Client: The target is a DUF6292 domain-containing protein from Kutzneria. The site is mostly loops, mixing greasy side chains with charges and exposed backbone. How can a nanobody cover the grease while satisfying the polar groups?

Target: MNVDPDSLTARGLANYVVSVAAALRVPGHAVHHEVSELSSAYLALHRRSPVFPEMDLMLLWDERHGWSVALETAPADDPVVLAYLGGDVLAEADEVHRFVEDVIAGRCPGQPEAPTPLDHDQIEELVWRLAARAEDGLAA

Starting nanobody: QLQLVESGGGLVQAGGSMRLSCAASGTISVYIFGWHRQAPGKQRELVAKIFKSVGSLDDSVKGRFTISRDNTKNTVYLQMNSLKVEDTAVYYCAASNTYSNDYDYWGQGTQVTVSS

Consultant: The structures and outcomes here are all model predictions, untested by experiment. Numbering is sequential along each chain, and swaps always refer to the binder.

Initially, the binder's CDR2 loop gathers K49, F51, V54 and S56 around target F52. In CDR1, V30 meets target E113 and I32 meets target V51, while Y99 in CDR3 lies against target A83, C108 and P109. Each trial is compared with the best design so far, the reference.

Client: What comes of V30→Y with S100→N?

Consultant: The pair is predicted to boost binding and becomes the reference. Y30 keeps target E113 and adds P112, a natural partner for an aromatic ring. In CDR3, N100 only grazes target G106, but its neighbour Y99 gains a backbone hydrogen bond to G106 and contact with target V51. Neither swap can be credited alone.

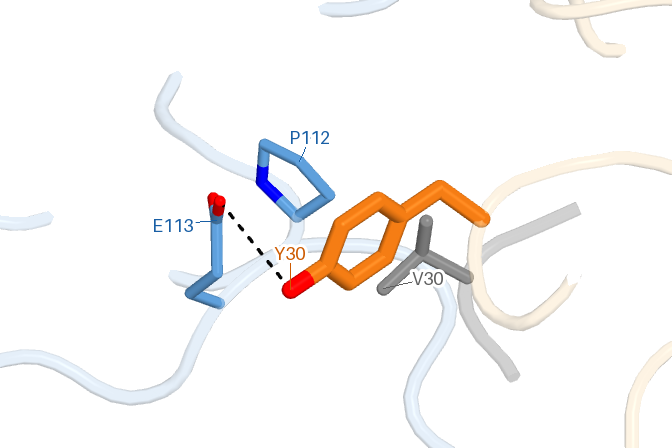
V30→Y beside target P112 and E113, with the old side chain gray, the new one orange and the target blue. Throughout, dashed lines are the polar contacts of just the one model drawn; the text goes by what most predictions agree on, which may be fewer bonds.

Client: And K52→V with T98→W?

Consultant: Predicted binding is reduced. In CDR2, valine still touches target V80 but cannot make lysine's hydrogen bond to the V81 backbone. In CDR3, tryptophan trades target C108 for L82 and A83, while binder Y99 loses its hold on L82. Either disturbance could be responsible.

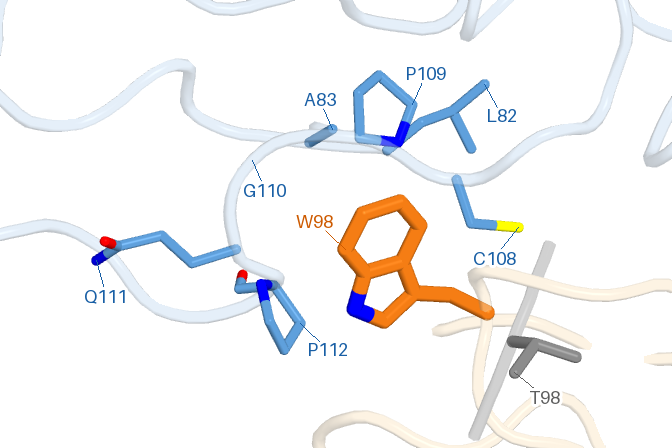
T98→W near target L82, A83 and C108, with the old binder laid onto the new pose.

Client: What about S56→Y?

Consultant: Predicted affinity decreases. Tyrosine rests against target F52 just as serine does, adding bulk without a new partner. The contacts do not explain the loss.

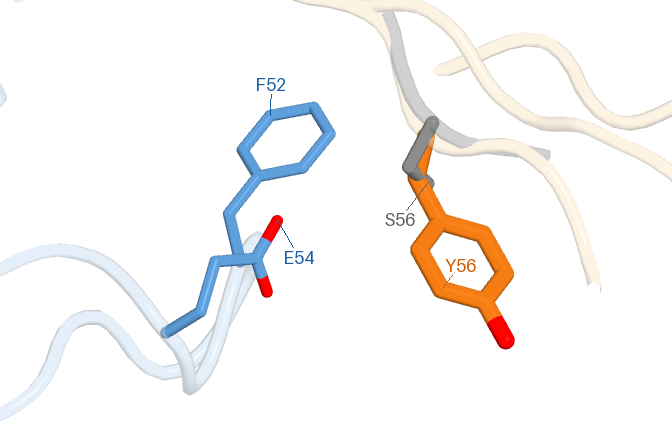
S56→Y beside target F52 and E54.

Client: How does I32→L fare?

Consultant: It is predicted to be neutral, so I32 stays. Leucine reaches target F52 as well as V51, but binder Y99 loses contact with target V51 and G106, including its backbone hydrogen bond. The changes may cancel.

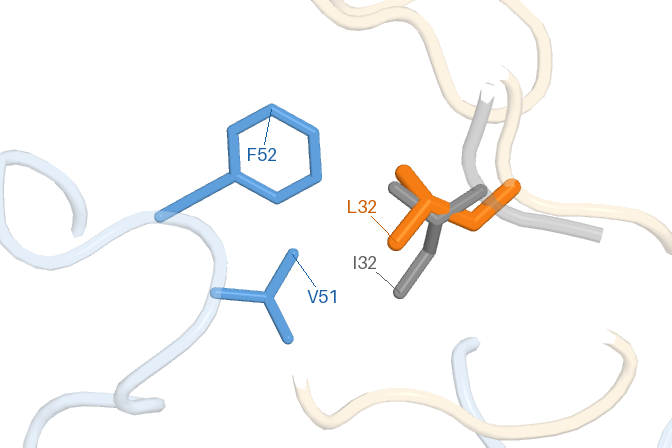
I32→L beside target V51 and F52.

Client: What does K49→E do?

Consultant: It is predicted to diminish binding sharply. Lysine lies against target F52 and hydrogen-bonds to the V51 backbone. Glutamate is shorter, oppositely charged and unable to donate that bond. This plausibly explains the loss, though the variant cannot be placed reliably on the target.

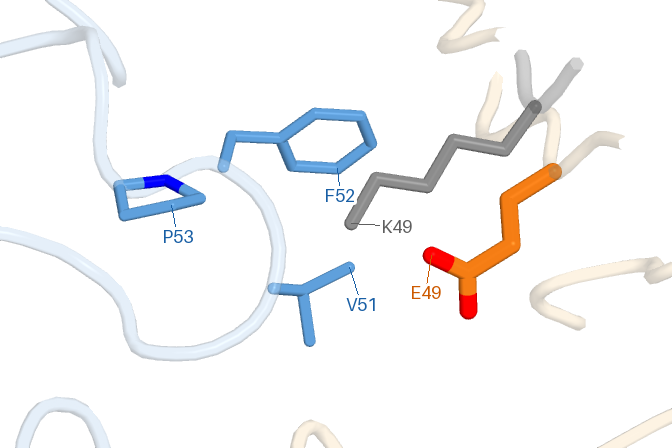
K49→E with target V51, F52 and P53.

Client: And Y99→F?

Consultant: Predicted affinity increases greatly, making this the reference. Removing the hydroxyl sacrifices a hydrogen bond to the target's L82 backbone, and contacts with R107 and C108 also go. Phenylalanine stays against target P50, V51 and L82 and keeps the backbone bond to G106, while binder N100 adds another to G106. A purely nonpolar ring may sit more comfortably in this greasy patch, helping the two backbones pair.

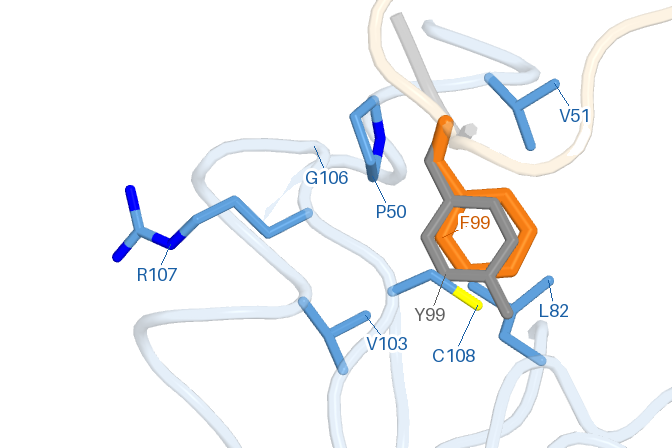
Y99→F among target P50, V51, L82 and G106.

Client: What happens with F99→Y and N101→L together?

Consultant: That design is expected to be a weaker binder. In CDR3, L101 rests on target V51, which asparagine only brushes. However, Y99 moves to target A83 and R107 through P109, hydrogen-bonding to the Q111 backbone, and binder N100 loses its bond to target G106. The new contacts apparently do not repay the displacement.

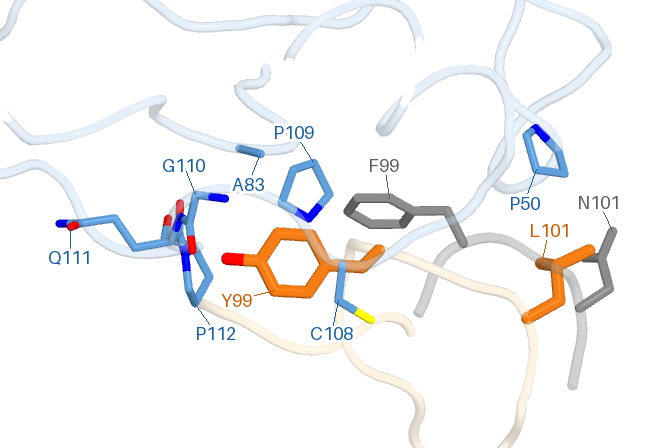
F99→Y and N101→L with target P50, A83, C108, P109 and Q111.

Client: How about T98→I?

Consultant: It is predicted to be strongly deleterious. Threonine only skims target G106 and C108, whereas isoleucine engages L82. Binder F99 shifts from target P50 and V51 toward A83 and P109, losing its backbone bond to G106. As with tryptophan, a larger residue at 98 seems to compete with the neighbouring ring for space.

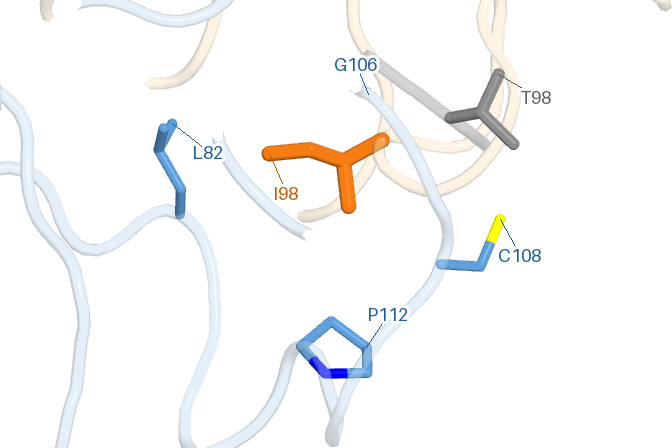
T98→I near target L82, G106 and C108.

Client: And G55→H with F99→Y?

Consultant: Predicted binding is greatly reduced. Histidine in CDR2 makes as little contact with target F52 as glycine does. Y99 hydrogen-bonds to the target's L82 backbone but leaves P50 and V51, and binder N100 loses its bond to target G106. The earlier comparison at 99 suggests tyrosine contributes, but histidine's share is unknown.

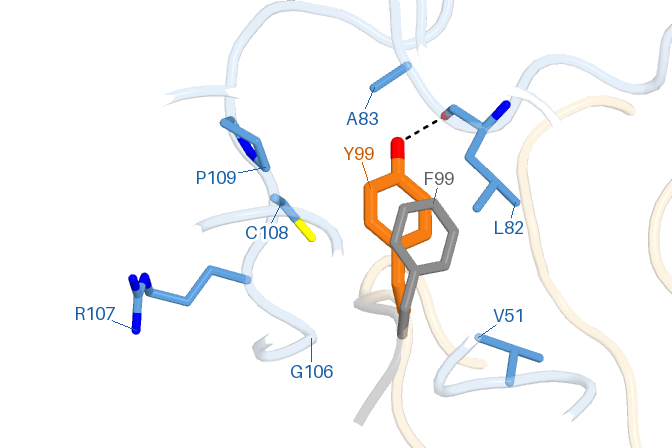
F99→Y among target V51, L82, A83 and G106.

Client: What does K52→M give?

Consultant: A weaker binder is expected. Methionine preserves contact with target V80 but loses the hydrogen bond to the V81 backbone, and binder N100's bond to target G106 also goes. Together with the valine trial, this suggests that lysine's amino group matters.

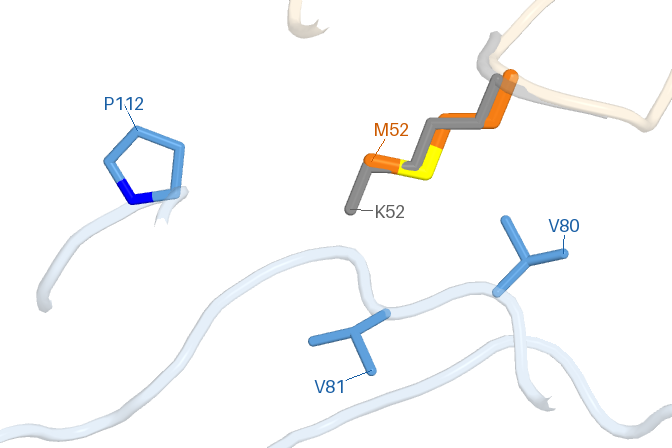
K52→M beside target V80 and V81.

Client: And Y30→L?

Consultant: Predicted affinity decreases. Leucine touches the same target residues, P112 and E113, so the contacts offer no clear reason. A flat ring may simply cover proline better.

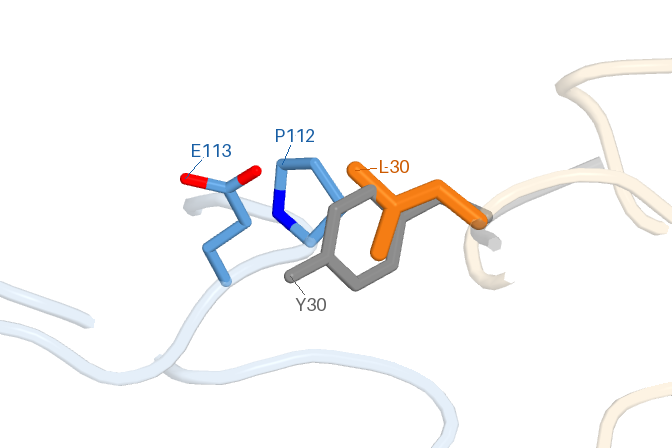
Y30→L beside target P112 and E113.

Client: What about Y30→W with N101→D?

Consultant: This pair is predicted to diminish binding. Tryptophan keeps target P112 but loses E113. Aspartate gives up asparagine's light touch on target P50 and V51, and binder N100 no longer bonds to target G106. The two swaps' effects cannot be separated.

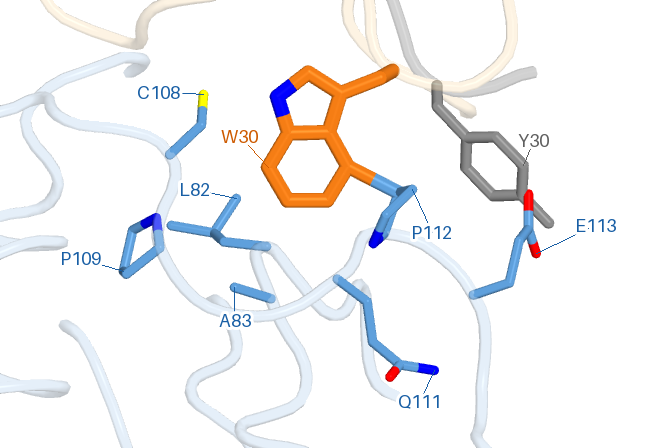
Y30→W near target P109, Q111, P112 and E113.

Client: How do V54→N and F99→Y fare?

Consultant: They are predicted to be highly deleterious. No dependable arrangement of the complex emerges, so the new contacts are unknown. In the reference, V54 sits against target F52, L71 and V80, greasy surroundings that probably suit a small amide poorly. Tyrosine at 99 could also account for the drop.

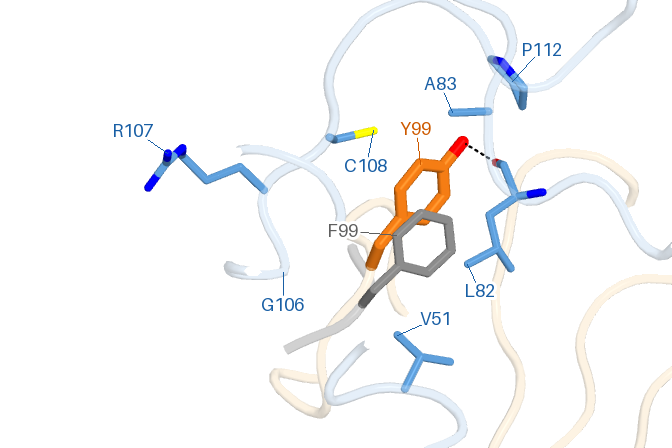
F99→Y with target V51, L82, G106 and C108.

Client: And Y30→F?

Consultant: Predicted binding is essentially unchanged, and the reference keeps Y30. Phenylalanine also covers target P112 and E113, while binder N101 gains a hydrogen bond to the target's P50 backbone. The hydroxyl at 30 appears dispensable.

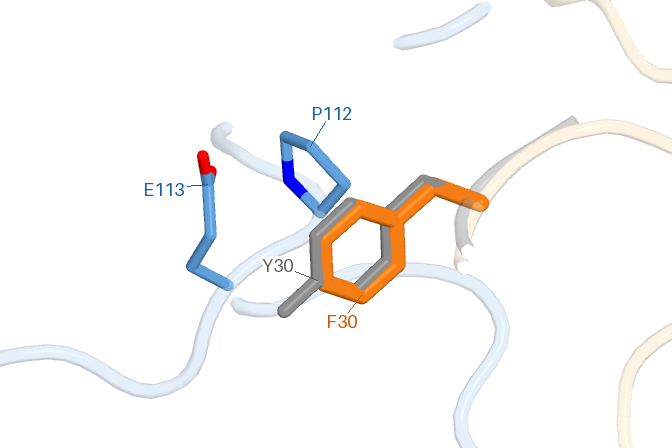
Y30→F beside target P112 and E113.

Client: What follows from Y30→V with F99→Y?

Consultant: The result is expected to be a much weaker binder. Valine touches target P112 but loses E113. Y99 retains phenylalanine's partners and adds a hydrogen bond to the target's L82 backbone, yet binder N100 again loses its bond to target G106. An added bond at one residue can come with a loss next door.

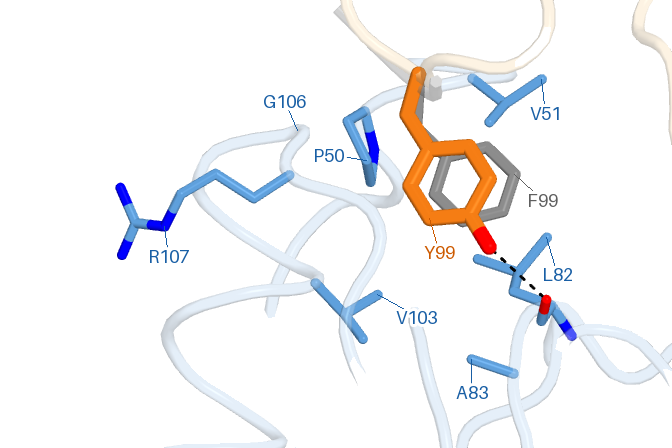
F99→Y among target P50, V51, L82 and G106.

Client: What about Y30→H with F99→H?

Consultant: Predicted binding is reduced. H30 keeps target P112 and hydrogen-bonds to E113, but H99 retains only target L82, and both CDR3 backbone bonds to target G106 disappear. A polar ring probably suits the patch around 99 less well, though this trial does not isolate it.

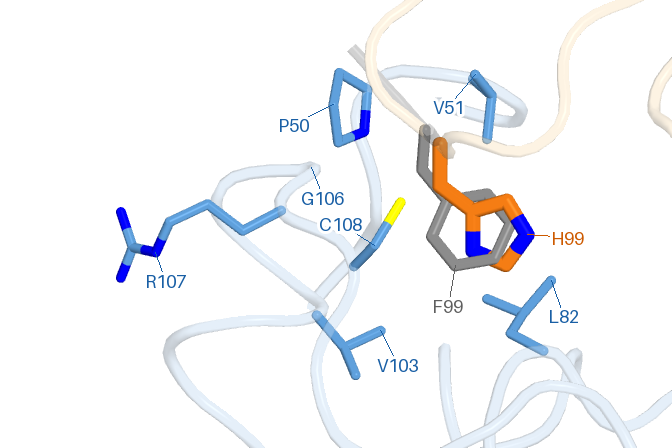
F99→H with target P50, V51, L82 and G106.

Client: And I32→V with V54→Y?

Consultant: The combination is predicted to be beneficial and becomes the reference. V32 keeps isoleucine's contact with target V51. Y54 retains target F52, L71 and V80, adds M55 and E54, and hydrogen-bonds to E54. Binder N101 also bonds to the target's P50 backbone, although binder F51 and K52 lose target V80, and F99 loses target P50. Tyrosine plausibly suits a greasy patch with an acidic edge, but V32 may contribute too.

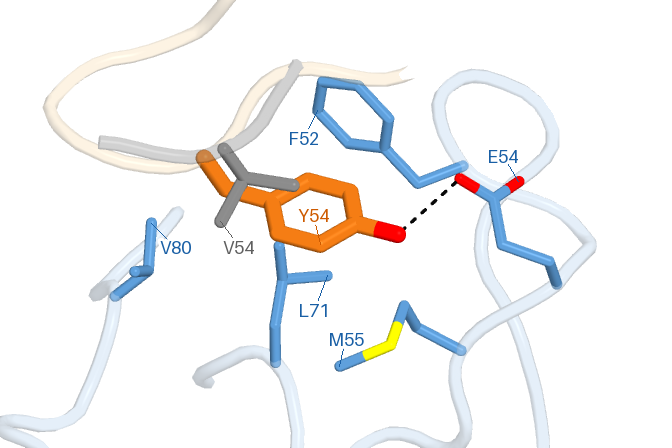
V54→Y among target F52, E54, M55, L71 and V80.

Client: What does S56→G do?

Consultant: Predicted affinity decreases. Serine rests on target F52, whereas glycine merely brushes F52 and E54, and binder N101 loses its bond to target P50. Lost contact or a more flexible loop could be the cause.

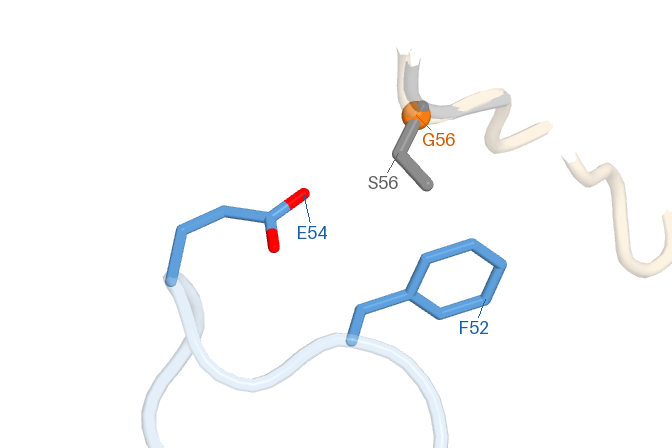
S56→G beside target F52 and E54.

Client: Which design comes out best overall?

Consultant: The one carrying V30→Y, I32→V, V54→Y, Y99→F and S100→N. Its predicted binding is greatly improved over the start, and its interface is modelled with confidence.

Final nanobody: QLQLVESGGGLVQAGGSMRLSCAASGTISYYVFGWHRQAPGKQRELVAKIFKSYGSLDDSVKGRFTISRDNTKNTVYLQMNSLKVEDTAVYYCAASNTFNNDYDYWGQGTQVTVSS

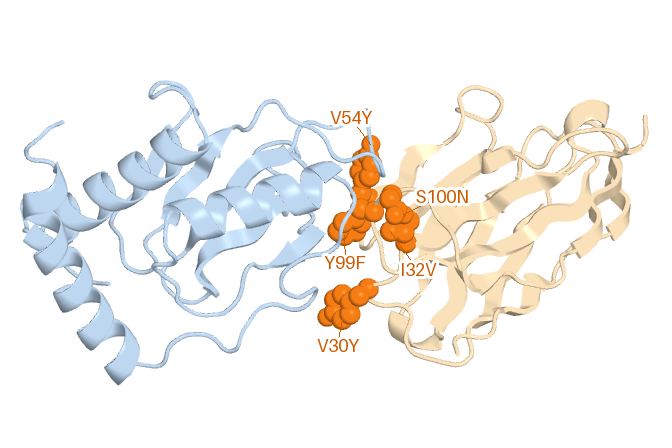
The final complex, with the target pale blue, the binder pale orange and side chains that differ from the start as orange spheres.

Client: So what does this target want from a binder?

Consultant: The predictions favor rings on its greasy patches, supported by hydrogen bonds to its backbone. In CDR3, that means phenylalanine at 99 against target V51 and L82, with the backbones of binder 99 and 100 paired to target G106. In CDR2, they favor lysines at 49 and 52 for the target's V51 and V81 backbones, and a small serine at 56. Binder F51, never varied, lies on target F52 and L82. Tyrosine at 54, favored alongside V32, spans the patch around target L71 and reaches E54. At binder position 30, either tyrosine or phenylalanine suits target P112 and E113.

The predictions argue against tyrosine at 99, bulkier residues at 98, glutamate at 49, nonpolar replacements at 52, and either tyrosine or glycine at 56. They also favor judging each swap by its neighbours, since a new contact may not repay dislodging F99 or breaking the backbone pairing with target G106.